Client: The target is a transcriptional regulator from Candidatus Marinimicrobia.

Target sequence: MKQPRLHPEILTVLSNYSNRTELEDFLLDLLTPNEIVEIGNRWELIKLLVDGVPQRVIAKQLGISLGKISRGARELKYGHDGFKKALQFILTQSKTNPA

Starting minibinder: SKVSEKKLKKAAKDYEKKYDIKDFKSEDDVEDKVERFVVWFSKGGKGKGKKKPAEAYTDEEVEMTNIMMPYITDKYEAYLAAQ

This is the structural model for those sequences.
């Protein structure tokens, strides 16, 4: 079965924000508290995987299952390259535009 | 690595039939089922498998989890398509 696609209007809205506070307000309305925690954990585990941290160490450090880490590892390796591009963007931002 | 993907997938089919893992409550059930299967397989197919604390999994069990996650995810996607 193919991956579900995001609703086109959501993509339009997400890509049109220029203000981080407005973007966060929208995401907080859109997502449940659980979903908000899960996307944060997903991003953190991706960073640790790229740094070469062993999977069971990541699981203990973040308090999440090996299965979630395995899924992140697979998306990093075989996904849509979205995590790789996002990580490169964040690393470039950190060097030139400290938050 | 000593882990055979072919042997794991064959054992997973036996596990699925024996423990009735056709129903999924959510995507989190995929992860749960994989971890329980990995423990079950590591113990020679005894009991139902109990998840361990993350630090207690062996390197082989981590590799088994990585092999089994896409396999069981495919089962979940088939389950969703049948609903």
């Amino acid at each position: 079965m193919k991956q579900p696609r995001l609703h086109p209007e959501i993509l339009t809205v997400l890509s049109n924000y220029s203000n981080r506070t407005e973007l966060e307000d929208f995401l907080l309305d859109l997502l449940t508290p659980n979903e908000i925690v899960e996307i944060g954990n997903r991003w953190e585990l991706i960073k640790l995987l790229v740094d070469g941290v062993p999977q069971r160490v990541i699981a203990k450090q973040l308090g999440i299952s090996l299965g979630k880490i395995s899924r992140g590892a697979r998306e990093l390796k075989y996904g849509h390259d979205g995590f790789k591009k996002a990580l490169q963007f964040i690393l470039t931002q950190s060097k030139t535009n400290p938050a | 690595s000593k882990v055979s993907e072919k042997k794991l997938k064959k054992a997973a089919k036996d596990y699925e039939k024996k423990y009735d893992i056709k129903d999924f409550k959510s995507e989190d059930d995929v992860e749960d089922k994989v971890e329980r299967f990995v423990v079950w397989f590591s113990k020679g197919g005894k009991g139902k498998g109990k998840k361990k604390p993350a630090e207690a999994y062996t390197d082989e069990e981590v590799e088994m989890t990585n092999i089994m996650m896409p396999y069981i995810t495919d089962k979940y996607e088939a389950y969703l398509a049948a609903q």

Consultant: All structures and binding effects here are computed rather than measured, and could be mistaken.

Client: The first step swaps binder N66→W. Is that a gain or a loss for binding?

Consultant: A large predicted loss. N66, in the binder's helix 3, hydrogen-bonds to the target's Q55 and S70. With tryptophan, the binder finds no reliable placement. The bulky ring probably cannot fit where the small amide makes those bonds.

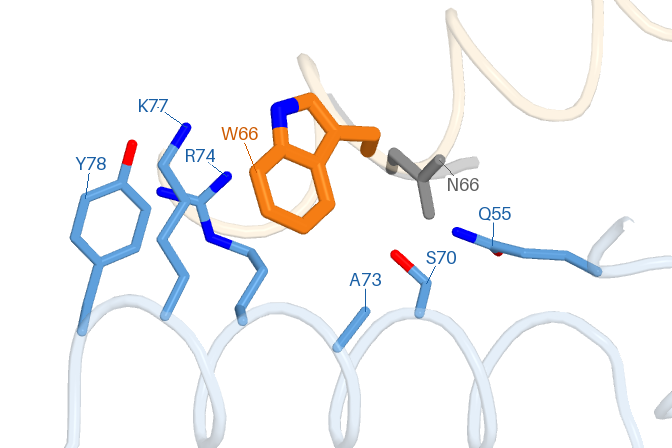
N66→W near target Q55, S70 and R74, with the old side chain gray, the new one orange and target residues blue. The close-ups each come from a single predicted structure, whose polar contacts are dashed; the text follows the consensus of the predictions, so the two can differ.

Client: Does E31→D, in helix 2, hurt binding?

Consultant: No, it is predicted to help, and it becomes the baseline. Aspartate keeps glutamate's hydrogen bond to target S65, packing on G67 and salt bridges with K68 and R71. Packing on K68 goes, as does binder Y57's backbone bond to target R56. A shorter acid may cost less flexibility to hold in place, but the contacts do not explain the gain.

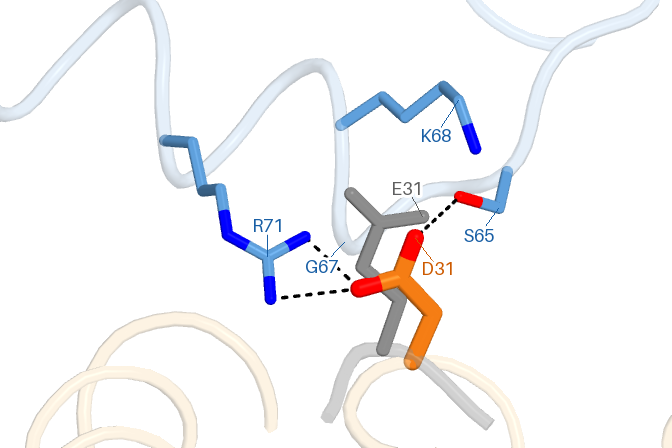
E31→D with target S65, G67, K68 and R71.

Client: Is N66→Q an improvement or a regression on that baseline?

Consultant: A large regression in predicted binding. Glutamine retains the amide that asparagine offers target Q55 and S70, yet no dependable complex emerges. In this setting, an extra carbon may be enough to misplace it.

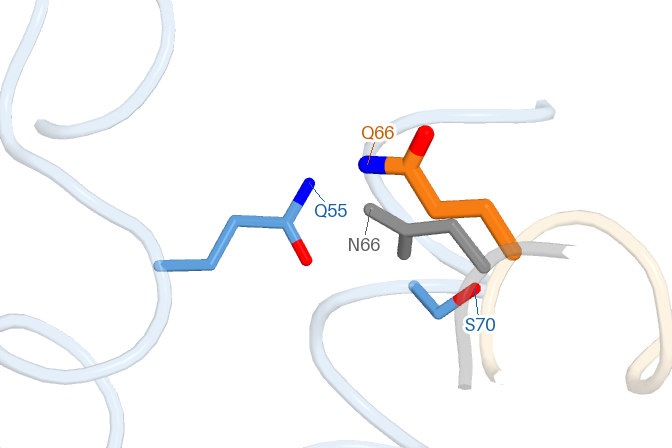
N66→Q with target Q55 and S70.

Client: Is the V62→L variant predicted to bind more strongly?

Consultant: No, much more weakly. V62, in helix 3, rests against target Q55 and L66, and with leucine the binding arrangement becomes uncertain. Both are hydrophobic, so the likely problem is leucine's length or shape.

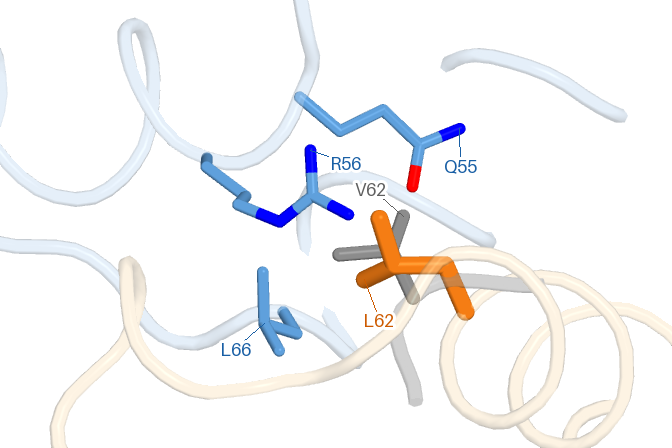
V62→L with target Q55, R56 and L66.

Client: Is P70→D, further along helix 3, harmful or helpful?

Consultant: Harmful in the prediction, so it is set aside. Proline's packing on target R74 gives way to a salt bridge. Binder E35 gains contacts with target S65 and L66, while D31 loses its bond to S65. An acid beside arginine looks sensible, but an exposed ion pair may not repay the lost packing.

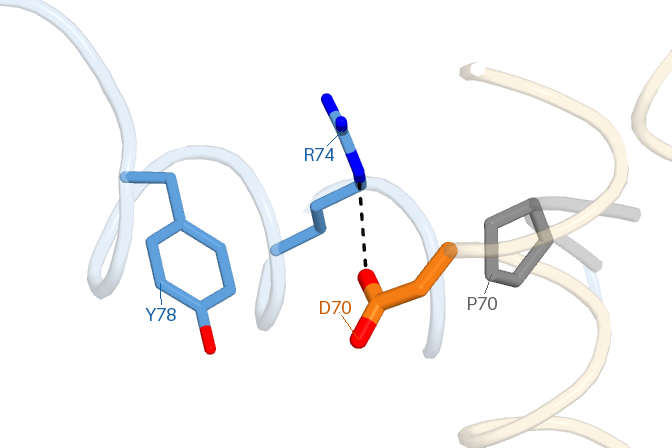
P70→D with target R74 and Y78.

Client: What about P70→D together with T73→M: gain or loss?

Consultant: A large predicted gain, and the pair enters the baseline. T73, in helix 3, only grazes target R71, whereas methionine lies against both R71 and R74. D70 now packs on R74 and forms a salt bridge with target K77. Binder E35 engages target L66 and G67, although the salt bridges from binder E27 to R71 and D31 to K68 disappear.

Since P70→D alone fares worse, methionine makes the difference here, probably by covering the nonpolar stems of the arginines. Whether it needs D70 is untested.

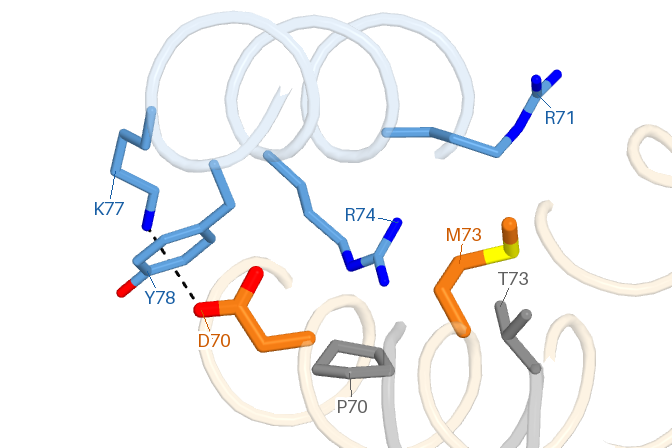
P70→D and T73→M with target R71, R74, K77 and Y78.

Client: Does combining A56→E, T65→I and N66→Q hurt binding?

Consultant: No, the prediction improves, and all three carry forward. Loop position 56 has no lasting target contact either way. In helix 3, I65 keeps threonine's packing on target L66, a natural hydrophobic partner, but position 65 loses its backbone bond to target S70. Q66 still bonds to target Q55, and it packs on S70 and bonds to its backbone. Binder D70's bridge to target K77 drops out.

No single swap can take the credit. Glutamine fares badly in the earlier baseline, so its fit seems to depend on its neighbours.

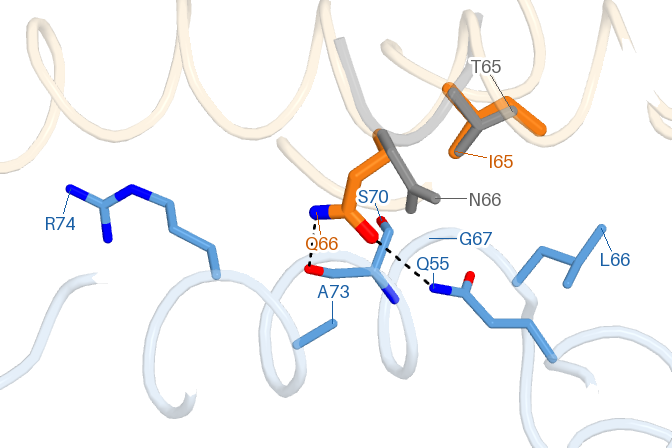
N66→Q and T65→I with target Q55, L66, G67 and S70.

Client: Are E55→Y, E77→D and L80→I together an improvement or a regression?

Consultant: A large predicted regression. Y55, in the binder's loop, gains packing on target K60. Late in helix 3, D77 keeps glutamate's salt bridge with target R74 but loses its packing on Q3. L80 packs on target P4, whereas I80 merely brushes K2. Binder A78 and A81 also lose contacts with the target's N-terminus, and M73 leaves R71. That loosening plausibly outweighs new salt bridges from helix 2, though the swaps cannot be separated.

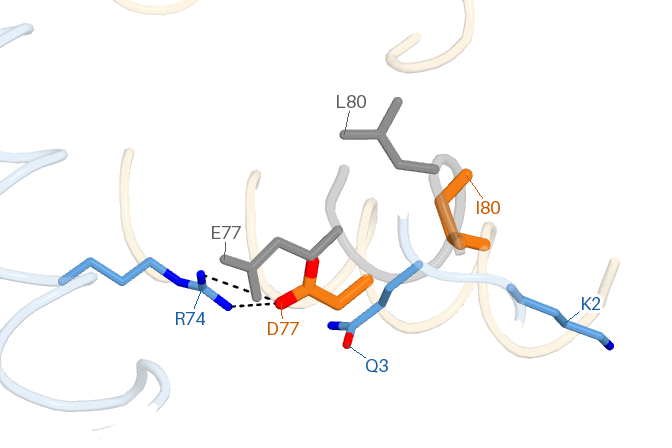
E77→D and L80→I with target K2, Q3 and R74, the old binder overlaid on the new pose.

Client: Is the E35→H variant expected to bind more strongly?

Consultant: No, far more weakly. E35, in helix 2, hydrogen-bonds to target S65 and the backbone of L66 and G67. Histidine keeps only packing on L66, and binder D31 slips off G67 and K68. A carboxylate suits the exposed backbone NH groups at the start of a helix, and histidine probably cannot cap them as well.

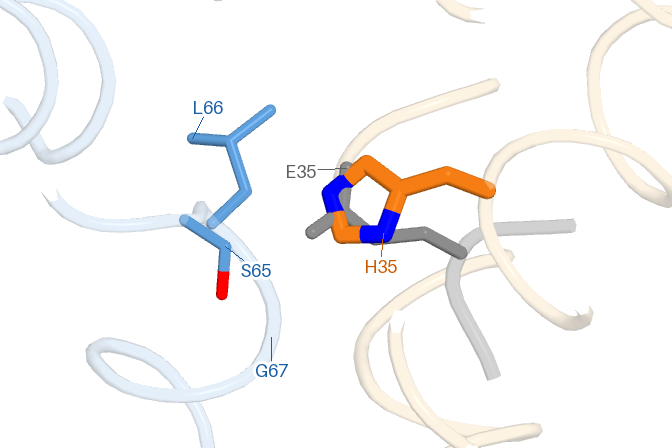
E35→H with target S65, L66 and G67.

Client: Is A12→S with K33→Y harmful or helpful?

Consultant: Neither, the prediction suggests, so the baseline stays. These positions, in helices 1 and 2, make no sustained target contact before or after. Some contacts shift elsewhere, including a new salt bridge from binder D28 to target R71, with little net effect.

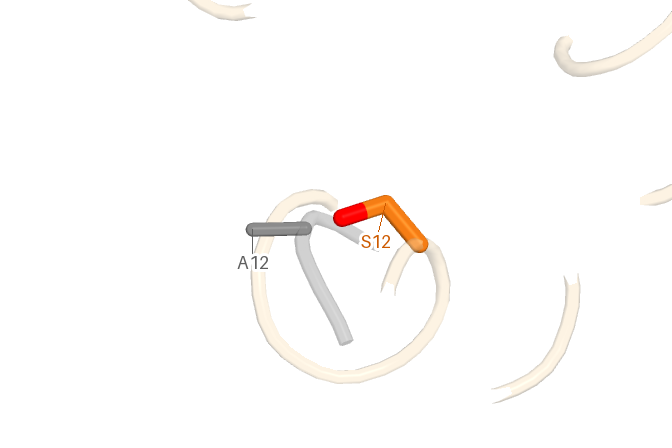
A12→S, with no target residue near enough to show.

Client: Do E35→N, V62→N and M69→Y add up to a gain or a loss?

Consultant: A large predicted loss, with no trustworthy binding arrangement. In the baseline, E35 bonds to the target's S65–G67 stretch, V62 packs on R56, and M69, in helix 3, lies across G67, S70 and R71. The swaps remove a charge, make a hydrophobic contact polar and replace a flexible chain with a ring. Any of them could be responsible.

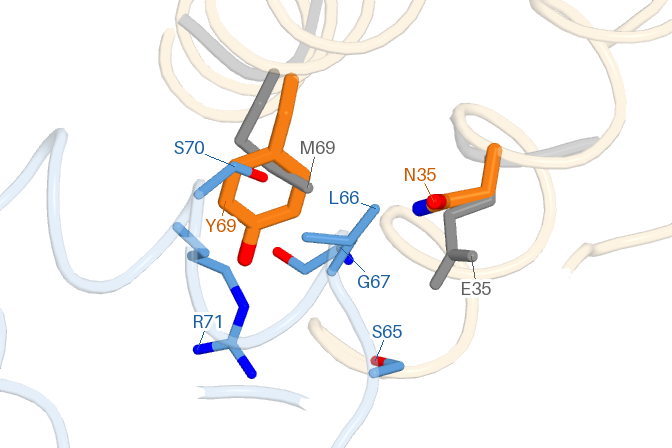
M69→Y and E35→N near target S65, G67, S70 and R71, the variant overlaid on the earlier design's pose.

Client: Does the set S1→Q, D31→E and Q66→K hurt binding?

Consultant: Yes, it is predicted to hurt badly. Position 1, at the binder's tip, stays clear of the target. E31 keeps aspartate's contacts and adds a salt bridge with target K68. K66 packs on target Q55 but loses glutamine's hydrogen bonds to Q55 and S70. Lysine cannot accept hydrogen bonds and brings positive charge to a basic surface, so I suspect it. However, E31 is also the less favored acid in the earlier comparison.

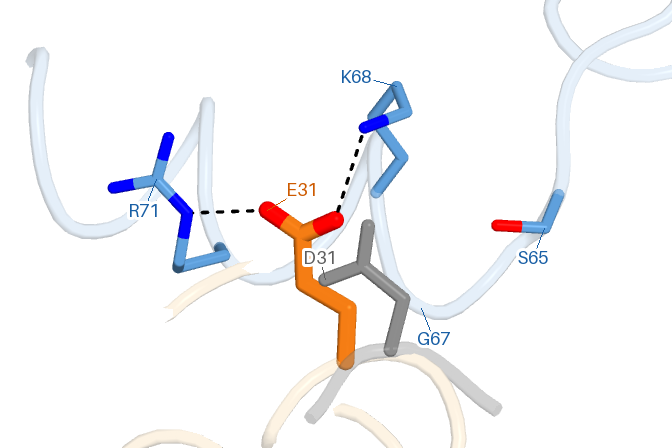
D31→E with target S65, G67, K68 and R71.

Client: Is M69→L with D74→E an improvement or a regression?

Consultant: A large regression in the prediction. M69 covers target G67, S70 and R71, and D74, also in helix 3, forms a salt bridge with target R74. Both swaps preserve chemical character, yet no convincing complex forms. Leucine's branching or glutamate's extra reach may spoil the fit, and I cannot say which.

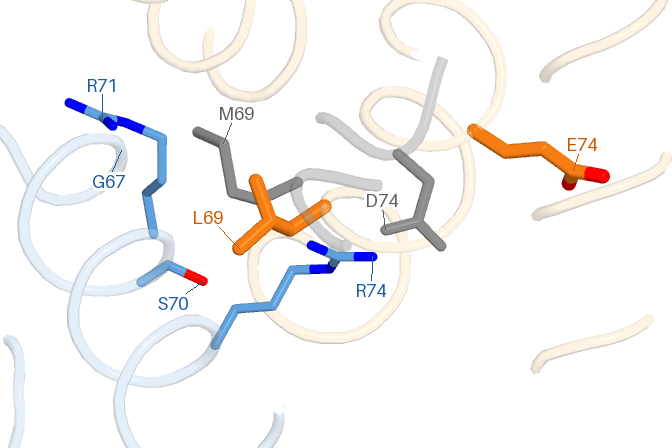
M69→L and D74→E with target G67, S70, R71 and R74.

Client: Is K33→Y by itself predicted to strengthen binding?

Consultant: No, it appears comparable and is not kept. Neither side chain holds a target contact. Binder E35 loses its hold on target L66 while binder A54 gains one, and the shifts seem to balance.

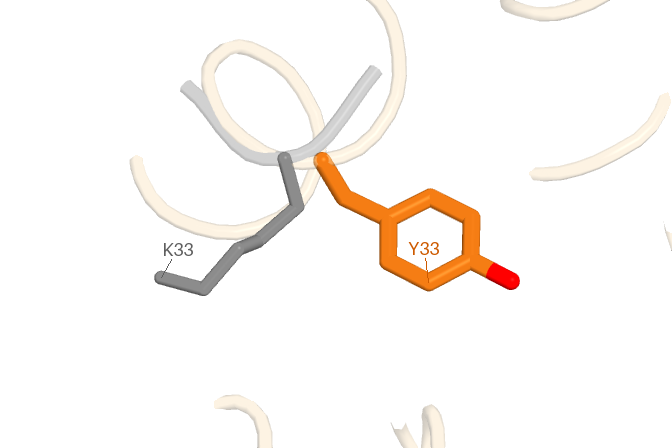
K33→Y, with no target residue within drawing range.

Client: Is A54→Q with Q66→Y harmful or helpful?

Consultant: Very harmful to predicted binding. A54, in the loop, lightly touches target R56, A59 and L66, while Q66 bonds to target Q55 and S70. The variant has no reliable placement. The ring at 66 echoes the tryptophan result, but a larger residue at 54 could also crowd the target.

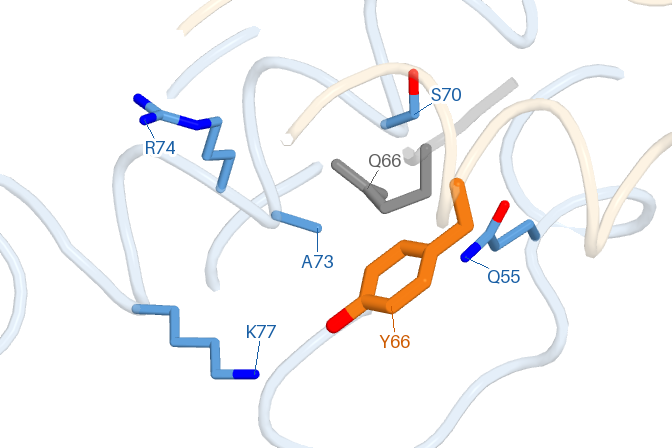
Q66→Y with target Q55, S70, A73 and R74.

Client: Is D23→K with K33→Y a gain or a loss?

Consultant: A predicted wash, leaving the baseline unchanged. Loop position 23, like 33, makes no persistent target contact with either residue, which probably explains why reversing its charge matters so little.

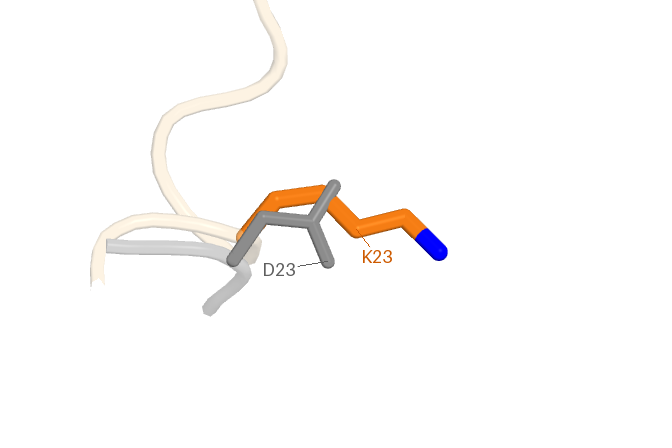
D23→K, with no target residue close enough to appear.

Client: Which design comes out best overall?

Consultant: The one carrying E31→D, A56→E, T65→I, N66→Q, P70→D and T73→M. It is predicted to bind far better than the start, with a confidently modelled interface.

Final sequence: SKVSEKKLKKAAKDYEKKYDIKDFKSEDDVDDKVERFVVWFSKGGKGKGKKKPAEEYTDEEVEMIQIMMDYIMDKYEAYLAAQ

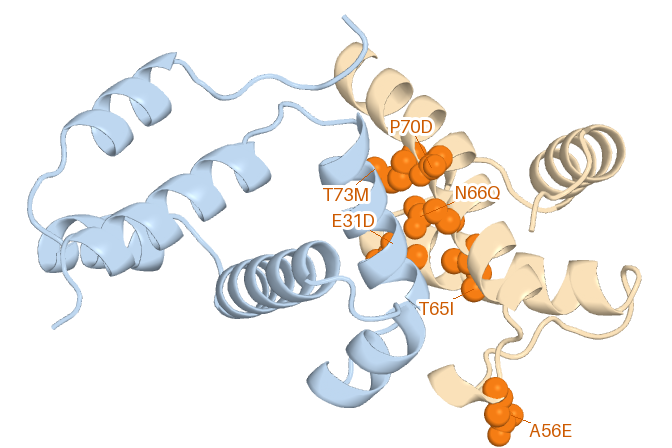
The final complex, with the target pale blue, the binder pale orange and side chains changed from the start as orange spheres.

Client: What does this target want from a binder?

Consultant: The predictions favor close packing and well-placed acids around the target's S65–R74 stretch. From binder helix 2, they favor a short acid at 31 facing R71, and glutamate at 35 bonding to S65 and the adjoining backbone.

From helix 3, they favor compact hydrophobic residues, V62 against target R56 and I65 against L66. Position 66 suits an amide bonding to Q55 and S70, with glutamine favored only alongside other swaps. Methionine at 73 over R71 and R74 has the clearest support, and M69 covers G67, S70 and R71. Acids at 59, 74 and 77 pair with target R56 and R74, while E77 and L80 hold the target's N-terminus, though none of these is tested alone.

The predictions disfavor leucine at 62, histidine at 35 and tryptophan at 66. Tyrosine or lysine at 66 and replacements for M69 are suspect, but appear only in combinations. The swaps tried at 12, 23 and 33, away from the interface, offer little, and an added salt bridge does not seem to compensate for lost packing or hydrogen bonds.